# Redesigning a nanobody against EOG090X0O5J

The target is EOG090X0O5J from Anomopoda, possibly one domain of it: MLSLKTAIGLNSNLFRFAFSRQIFLSSRKQVDSEEPPIDANETATPITVGLEKTINSVTLLGRVGSNPVKRGSLEHPVVTFSLATHSNYSYPNGEVSQKTEWHRICVFKPYLRESVLKFTNKGQRLLVQGRIIYGEVKENEGNFRHTCSIVADDVISFKNGA

The starting nanobody, numbered sequentially like the target, is: QVQLVESGGGLVQAGDSLRLSCAASGRTFSDYYMAWFRQAPGKEREFVAAIDEDGDDPYYADSVRGRFTISKDNAKNTVNLRMNSLKSEDTAIYYCAAGHIWGPDELRYRSEYDYWGQGTQVTVSS

Computed backbone of the complex, before any changes:
């Protein structure tokens, strides 16, 4: 029962925290009508001497957990869905079980948002290429939950249905 | 965009049963996890029960497991909470909530739910 019935939509609090991470990195919070910045590793020039190159790349192949939903504001839209992946897991007592991990997928690119909203459905097999970000969600006064999300750079569907 | 209206609350005695109902209006009720939370006087709102989009998998707080039953009817756009063996500590305002939940580990967090009803009072006298 590798059911994607635990399909999960993004709530408004995750939107705020995902966007807030970008805001925390810059006093200019012109956020979220565009995807988070691309790492400078790809196109360094001599004037970037002293900047450390990093890589943030995630590839997931799984099944869509819920129909995608539009979140955020008109100025800062995002489309979100969950993606389930599985692994077989061996416990110290010798038991083997299948574990499902639920990944939070955020789509900021305009054409990708529109494509995902129109064509991506719960249960569909999907490859997501993107990068990981971390945020916080305020649960109540003074209490925060840490969250982990994948910002999708590309989404590839498997169309043979069969 | 989703409006939620609870009904069925009231005053009962310890040991009684009560059935809460939550009627949803708006778009695509079947796309949401539905949940019940409650808030006792002087306490924070706490998770009671949730059920997945299809109505197949219920989840319960430990304090109510075995006594409460959640169900979801996507054809009628309702979610129900049948509460048996009520105790005085079950006295609270009960809220219906709807949200797109990322996975089973997150369904107990009030911050994961986007839409809320106004609540219905349940009072259990001892």
């Amino acid at each position: 029962m590798l059911s994607l019935k635990t399909a999960i939509g993004l709530n408004s609090n995750l939107f705020r925290f995902a966007f807030s991470r970008q805001i925390f990195l810059s006093s200019r919070k012109q956020v979220d009508s565009e995807e988070p910045p691309i790492d400078a590793n790809e196109t360094a020039t001599p004037i970037t001497v002293g900047l450390e190159k990093t890589i943030n790349s995630v590839t997931l192949l799984g099944r869509v957990g819920s129909n995608p939903v539009k979140r955020g504001s008109l100025e800062h839209p995002v489309v979100t869905f969950s993606l389930a992946t599985h692994s077989n897991y061996s416990y110290p007592n010798g038991e083997v079980s299948q574990k499902t991990e639920w990944h939070r997928i955020c789509v900021f690119k305009p054409y990708l948002r529109e494509s995902v909203l129109k064509f991506t459905n719960k249960g569909q097999r999907l490859l997501v290429q993107g990068r990981i970000i971390y945020g916080e969600v305020k649960e109540n006064e003074g209490n925060f939950r840490h969250t982990c999300s994948i910002v999708a750079d590309d989404v590839i569907s498997f169309k043979n249905g069969a | 965009q989703v409006q939620l209206v609870e009904s069925g609350g009231g005053l009962v005695q310890a040991g009684d049963s009560l059935r809460l109902s939550c009627a949803a209006s708006g778009r695509t009720f079947s796309d949401y996890y539905m949940a019940w939370f409650r808030q006792a006087p002087g306490k924070e709102r706490e998770f009671v029960a949730a059920i997945d989009e299809d109505g197949d998998d219920p989840y319960y707080a430990d304090s109510v497991r075995g006594r409460f039953t959640i169900s979801k009817d996507n054809a009628k756009n309702t979610v129900n909470l049948r509460m048996n063996s009520l105790k005085s500590e079950d006295t609270a305002i009960y809220y219906c909530a709807a949200g797109h939940i990322w996975g089973p580990d997150e369904l107990r967090y009030r911050s994961e739910y986007d839409y809320w009803g106004q609540g219905t009072q349940v009072t259990v006298s001892s």

All structures and binding changes here are computed, with a structure predictor's interface score standing in for laboratory measurement.

## 1. What does Tyr113→Arg do in the binder's CDR3 loop?

It is predicted to weaken binding greatly, so the starting design remains the parent sequence, the best so far on which each step builds. Tyr113 has no stable target contact, yet with arginine the binder cannot be placed reliably. The contacts do not explain this; the tyrosine may support the loop's shape.

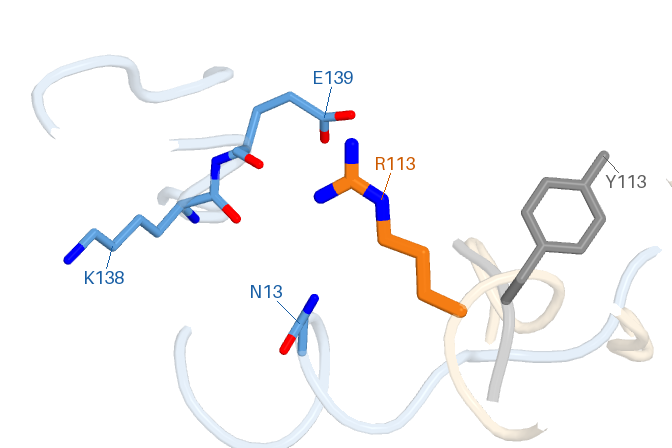
Tyr113→Arg overlaid on the parent's pose near target Asn13, Lys138 and Glu139, with the old side chain gray, the new orange and the target blue. Here and below, any dashes link polar atoms that lie close in one sampled model; some don't hold up in repeat predictions, and the text doesn't count them.

## 2. How does Tyr33→Phe + Tyr113→Thr + Asp114→Phe fare?

The variant is far inferior by the score and is dropped. Neither tyrosine holds the target steadily, but binder Asp114 forms a salt bridge with target Arg71, which phenylalanine cannot do. No dependable binding arrangement emerges, and the blame cannot be divided among the replacements.

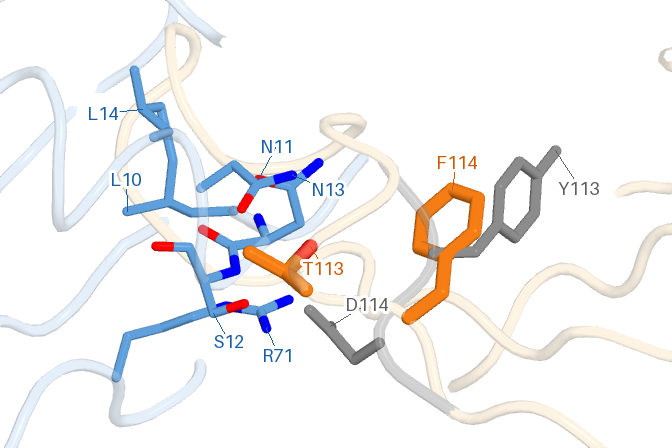
Tyr113→Thr + Asp114→Phe overlaid on the parent's pose, with target Leu10 to Leu14 and Arg71.

## 3. Does Tyr59→His in CDR2 make a difference?

Predicted binding is about the same, and the parent sequence stays. Neither side chain engages the target consistently. The binder shifts and its Glu106 loses a salt bridge to target Arg104, which suggests that this particular pairing is dispensable here.

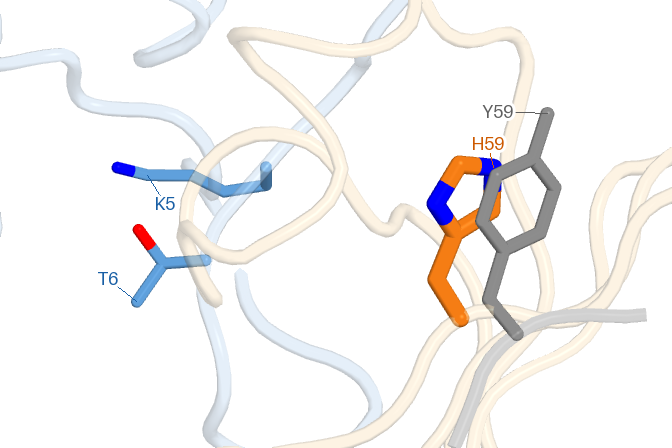
Tyr59→His, shown with target Lys5 and Thr6.

## 4. What follows from Trp102→Gln in CDR3?

The score hardly moves, and tryptophan is retained. Binder Trp102 lies against the target's strand residues Thr80, Phe81, Ser82 and Arg104. Glutamine still meets Phe81 and Arg104 and hydrogen-bonds with Ser82, while binder Arg110 and Ser111 gain contacts around target Glu139 and Asn140. These additions may offset the loss of the large ring.

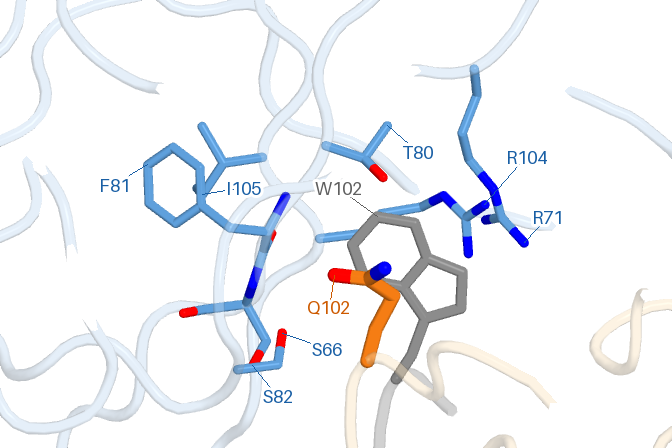
Trp102→Gln beside target Thr80, Phe81, Ser82 and Arg104.

## 5. What happens with Tyr33→Pro + Glu112→Ile + Asp114→Ser?

Together they are predicted to weaken binding sharply, and none is kept. In the parent sequence, Glu112 pairs with target Arg104 and Arg145, and Asp114 with target Arg71. The variant lacks both charges, and its placement is uncertain. Lost salt bridges are a plausible cause, though proline could also distort CDR1.

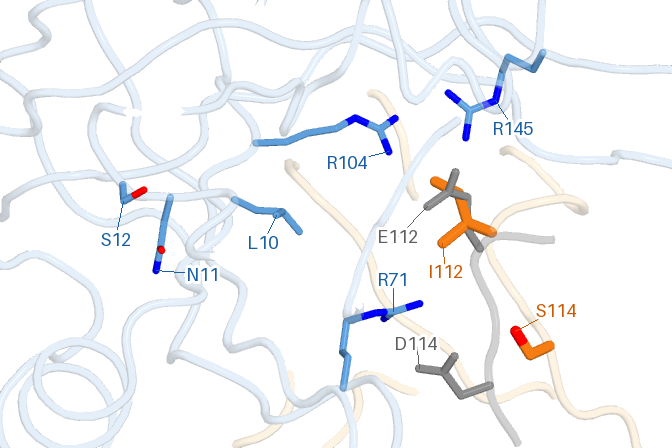
Glu112→Ile + Asp114→Ser, with target Arg71, Arg104 and Arg145.

## 6. How does CDR3 respond to Pro104→Leu?

The result is inferior by the score, so proline stays. Binder Pro104 rests against the target's Trp102, whereas the leucine variant finds no convincing position on the target. Proline both restricts the backbone and stacks well on aromatic rings, and either property could matter.

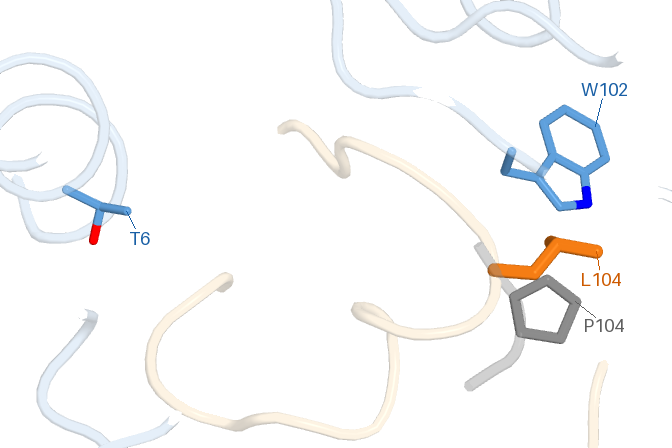
Pro104→Leu, shown with target Thr6 and Trp102.

## 7. What is the effect of His100→Pro in CDR3?

This replacement is predicted to strengthen binding and enters the parent sequence. Proline touches target Val69 and Arg71, just as histidine does, but the binder resettles and its Ser111 gains a backbone hydrogen bond to target Glu139. A compact, nonpolar residue here may help the whole loop seat itself.

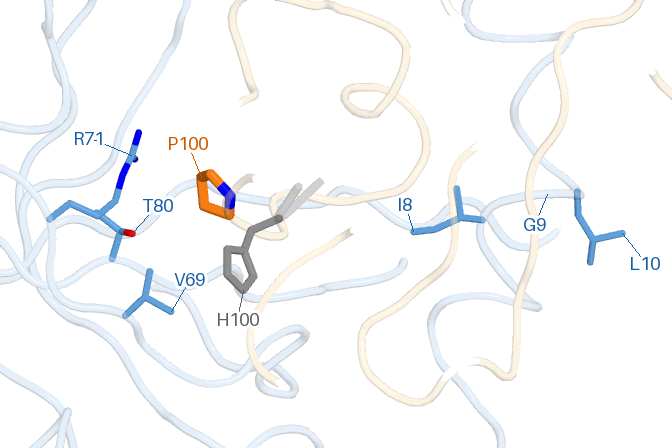
His100→Pro beside target Val69, Arg71 and Thr80.

## 8. What about Ile101→Phe, next along the loop?

The variant is superior by the score and becomes the parent sequence. Isoleucine only grazes target Ser66. Phenylalanine presses against target Ser66 and Trp102, and its backbone hydrogen-bonds to target Ser66 and Ser82. The broader aromatic side chain probably fills this space more fully, bringing the main chain within reach of polar partners.

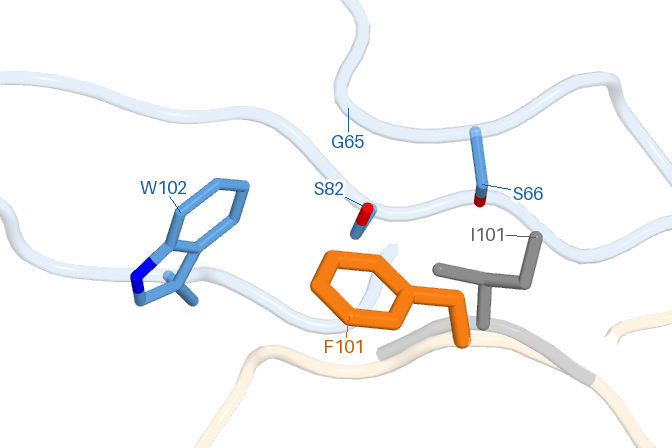
Ile101→Phe among target Gly65, Ser66, Ser82 and Trp102.

## 9. Does the binder's Trp102→His change anything?

Binding is predicted to stay much the same, so the replacement is not adopted. Histidine keeps the packing with target Thr80, Phe81 and Arg104, gives up Ser82, and adds hydrogen bonds to Thr80 and Arg104. As with glutamine, polar bonding seems able to substitute for bulk.

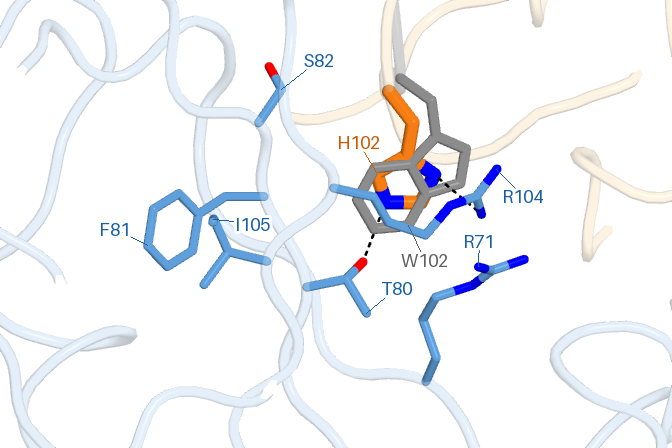
Trp102→His beside target Thr80, Phe81, Ser82 and Arg104.

## 10. What comes of Asp114→His?

Predicted binding weakens greatly, and aspartate stays. Histidine still touches target Arg71 and hydrogen-bonds to it, but the salt bridge is gone. Because this step changes position 114 alone, it suggests that a largely neutral partner for that arginine cannot stand in for a negative one.

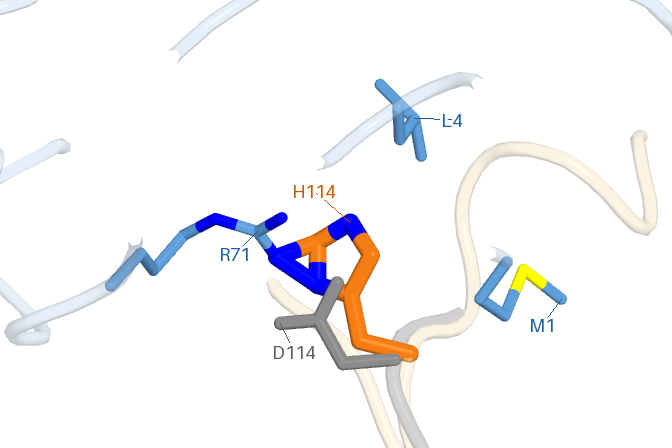
Asp114→His, with target Met1, Leu4 and Arg71.

## 11. And what of Asp114→Lys?

It too is far inferior by the score and is discarded. Lysine merely brushes target Lys70 and Arg71, whose positive charge it shares. The binder moves, and its Arg110 and Ser111 lose some contact with target Glu139. Both single replacements of Asp114 point to a need for negative charge.

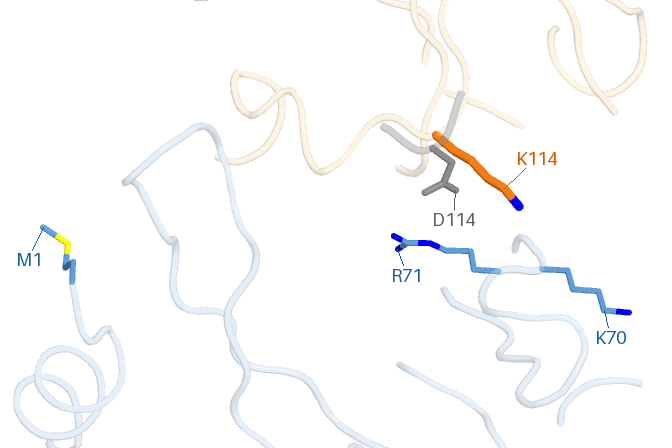
Asp114→Lys, with target Met1, Lys70 and Arg71.

## 12. How does Asp31→Ala in CDR1 compare?

It is level with the parent sequence by the score and is not carried forward. Binder Asp31 only skims target Asn67 and Val69, and alanine keeps a faint contact with Val69. Unlike Asp114, this aspartate has no salt bridge to lose, which may explain the tolerance.

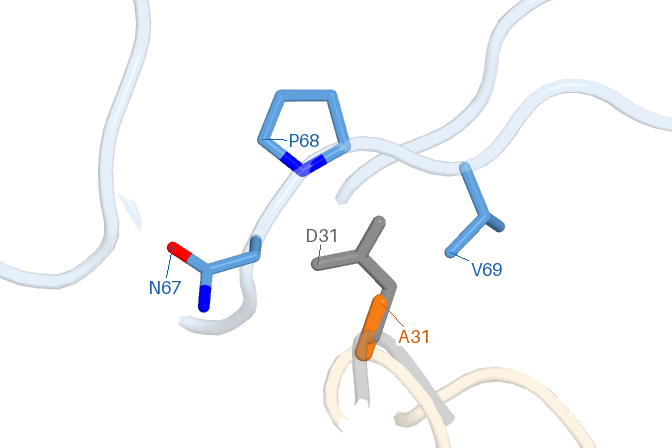
Asp31→Ala near target Asn67, Pro68 and Val69.

## 13. Where does Phe29→Thr + Pro100→Tyr + Arg110→Lys lead?

The combination is predicted to weaken binding, leaving the parent sequence unchanged. Binder position 29 has no lasting target contact either way. Tyr100 reaches target Val69 as well as Arg71, and Lys110 preserves the contacts with target Glu139 while adding a hydrogen bond to Asn140. These contacts do not account for the decline. Tyrosine may be too bulky, or Phe29 may support CDR1 from within, but neither idea is tested separately.

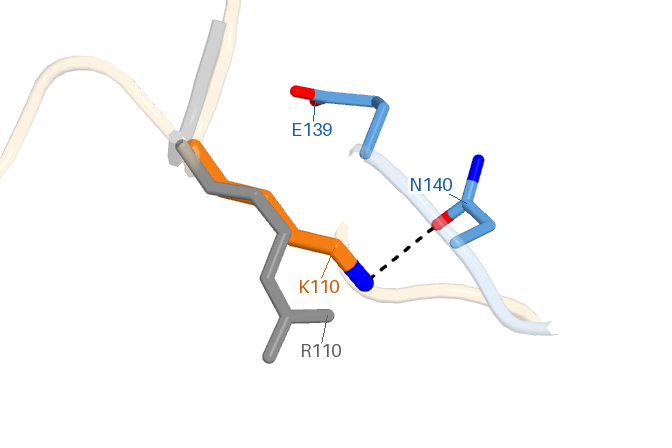
Arg110→Lys beside target Glu139 and Asn140.

## 14. What does Phe101→Tyr bring?

The score is essentially unchanged, and phenylalanine remains. Tyrosine reproduces the packing against target Ser66 and Trp102 and the backbone hydrogen bonds to Ser66 and Ser82. The shared aromatic ring appears to be what counts, with the hydroxyl adding no evident benefit.

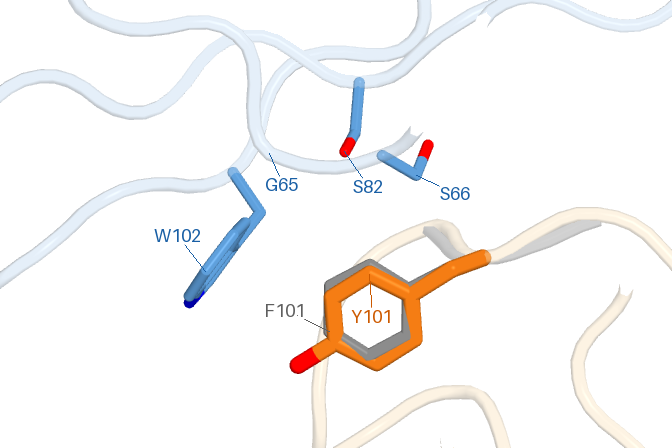
Phe101→Tyr among target Gly65, Ser66, Ser82 and Trp102.

## 15. How does Pro100→Val turn out?

Predicted binding holds steady, so the parent sequence keeps proline. At this stage Pro100 leans on target Arg71, while valine meets both Val69 and Arg71. Since valine does about as well, the gain over histidine probably reflects small size and nonpolar character more than proline's rigid backbone.

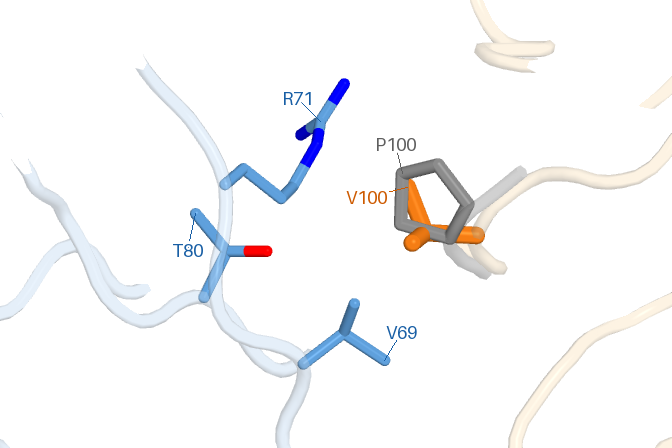
Pro100→Val beside target Val69, Arg71 and Thr80.

## 16. What results from Pro100→Trp + Ser111→Glu + Glu112→Lys?

Binding is predicted to weaken severely, and the set is rejected. The variant has no trustworthy bound position. In the parent sequence, Ser111 nestles against target Val137 and Glu139 and hydrogen-bonds to Glu139 and Arg145, while Glu112 bridges to target Arg104 and Arg145. The replacements would bring like charges together at both sites and add a large ring beside target Arg71. Any of these could contribute.

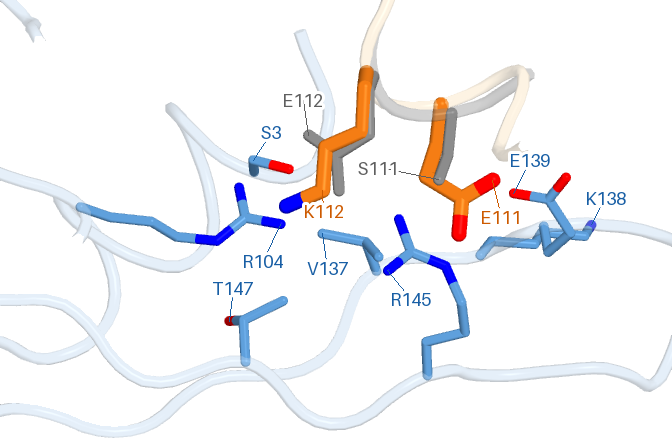
Ser111→Glu + Glu112→Lys overlaid on the parent's pose, with target Arg104, Val137, Glu139 and Arg145.

## 17. How does Tyr33→Phe + Glu53→Gln + Glu112→Asp perform?

It is superior by the score, and all three replacements join the parent sequence. Phe33 settles against target Ser66, which tyrosine scarcely reaches. Gln53 in CDR2 keeps a hydrogen bond to the backbone of target Asn67 and now packs there too, but gives up the salt bridge to target Lys122, which binder Asp57 picks up. The shorter Asp112 still pairs with target Arg104 and Arg145.

As the binder shifts, its Asp31 and Phe101 gain packing with target Val69 and Gly65, respectively. Phe101 also loses its backbone bond to target Ser66, and binder Trp102 leaves target Ser82. No single replacement can be credited with the net gain.

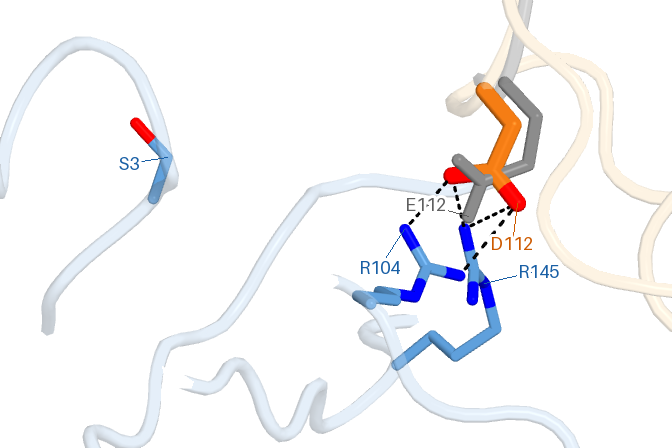
Glu112→Asp, with target Ser3, Arg104 and Arg145.

## 18. What happens with Tyr32→Leu + Gly103→Pro + Asp112→Glu?

A large weakening of binding is predicted, and the parent sequence stands. Leu32 loses the tyrosine's contact with target Val69, and Pro103 loses the glycine's light touch on target Trp102. The contacts just gained by binder Asp31, Asp57 and Phe101 also vanish. Glu112 retains both salt bridges and is present in earlier parents, so suspicion falls more on the missing ring or the stiffened loop, though neither is isolated.

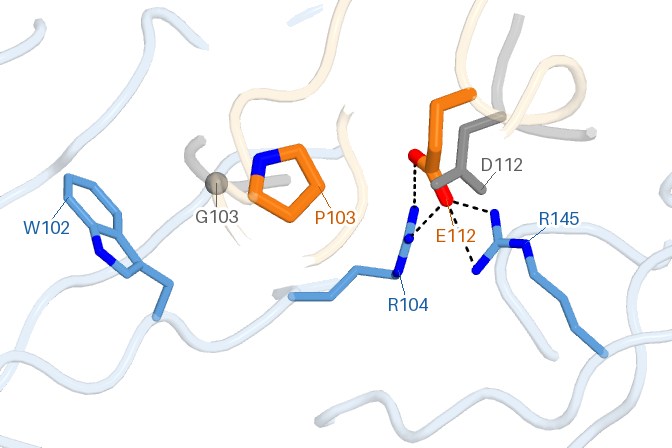
Gly103→Pro + Asp112→Glu, with target Trp102, Arg104 and Arg145.

## Which design comes out ahead?

The design from step 17 is the overall best, far superior to the start by the score, with a confidently predicted interface. It carries Tyr33→Phe + Glu53→Gln + His100→Pro + Ile101→Phe + Glu112→Asp.

Its sequence is: QVQLVESGGGLVQAGDSLRLSCAASGRTFSDYFMAWFRQAPGKEREFVAAIDQDGDDPYYADSVRGRFTISKDNAKNTVNLRMNSLKSEDTAIYYCAAGPFWGPDELRYRSDYDYWGQGTQVTVSS

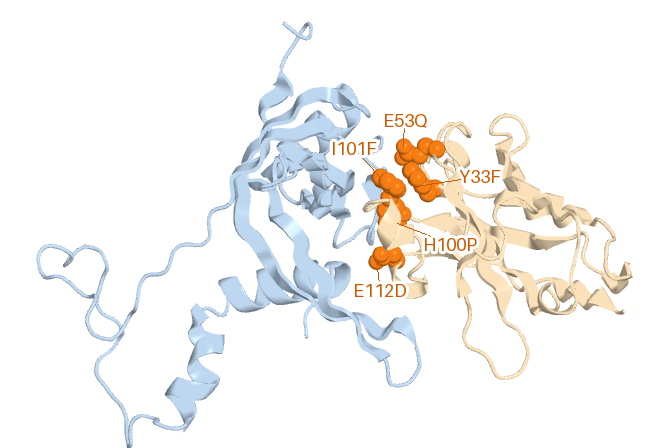
The whole final complex, with the target pale blue, the binder pale orange and the side chains that differ from the start as orange spheres.

## What does this target want from a binder?

The predictions favor an interface carried mainly by CDR3, with acidic side chains facing the target's arginines. The clearest case is binder Asp114 opposite target Arg71. Aspartate or glutamate at binder position 112 pairs with target Arg104 and Arg145, although that position is never varied alone. Beside it, the small, polar Ser111 bonds to target Glu139 and Arg145.

For packing, they favor a compact nonpolar residue, proline or valine, at binder position 100, an aromatic ring at 101 against target Ser66 and Trp102, and proline at 104. Binder position 102 is more permissive, accepting tryptophan, glutamine or histidine. Outside CDR3, the best design sets Tyr32 and Phe33 against target Val69 and Ser66, and Asp52 and Asp57 opposite target Lys122.

The predictions argue against neutralizing or reversing the charge at binder position 114, putting leucine at 104, or exchanging Tyr113 for arginine, even though that tyrosine has no stable target contact. On the weaker evidence of combined replacements, they also discourage bulky rings at 100, an acid at 111, loss of the acid at 112, leucine at 32 and proline at 33 or 103.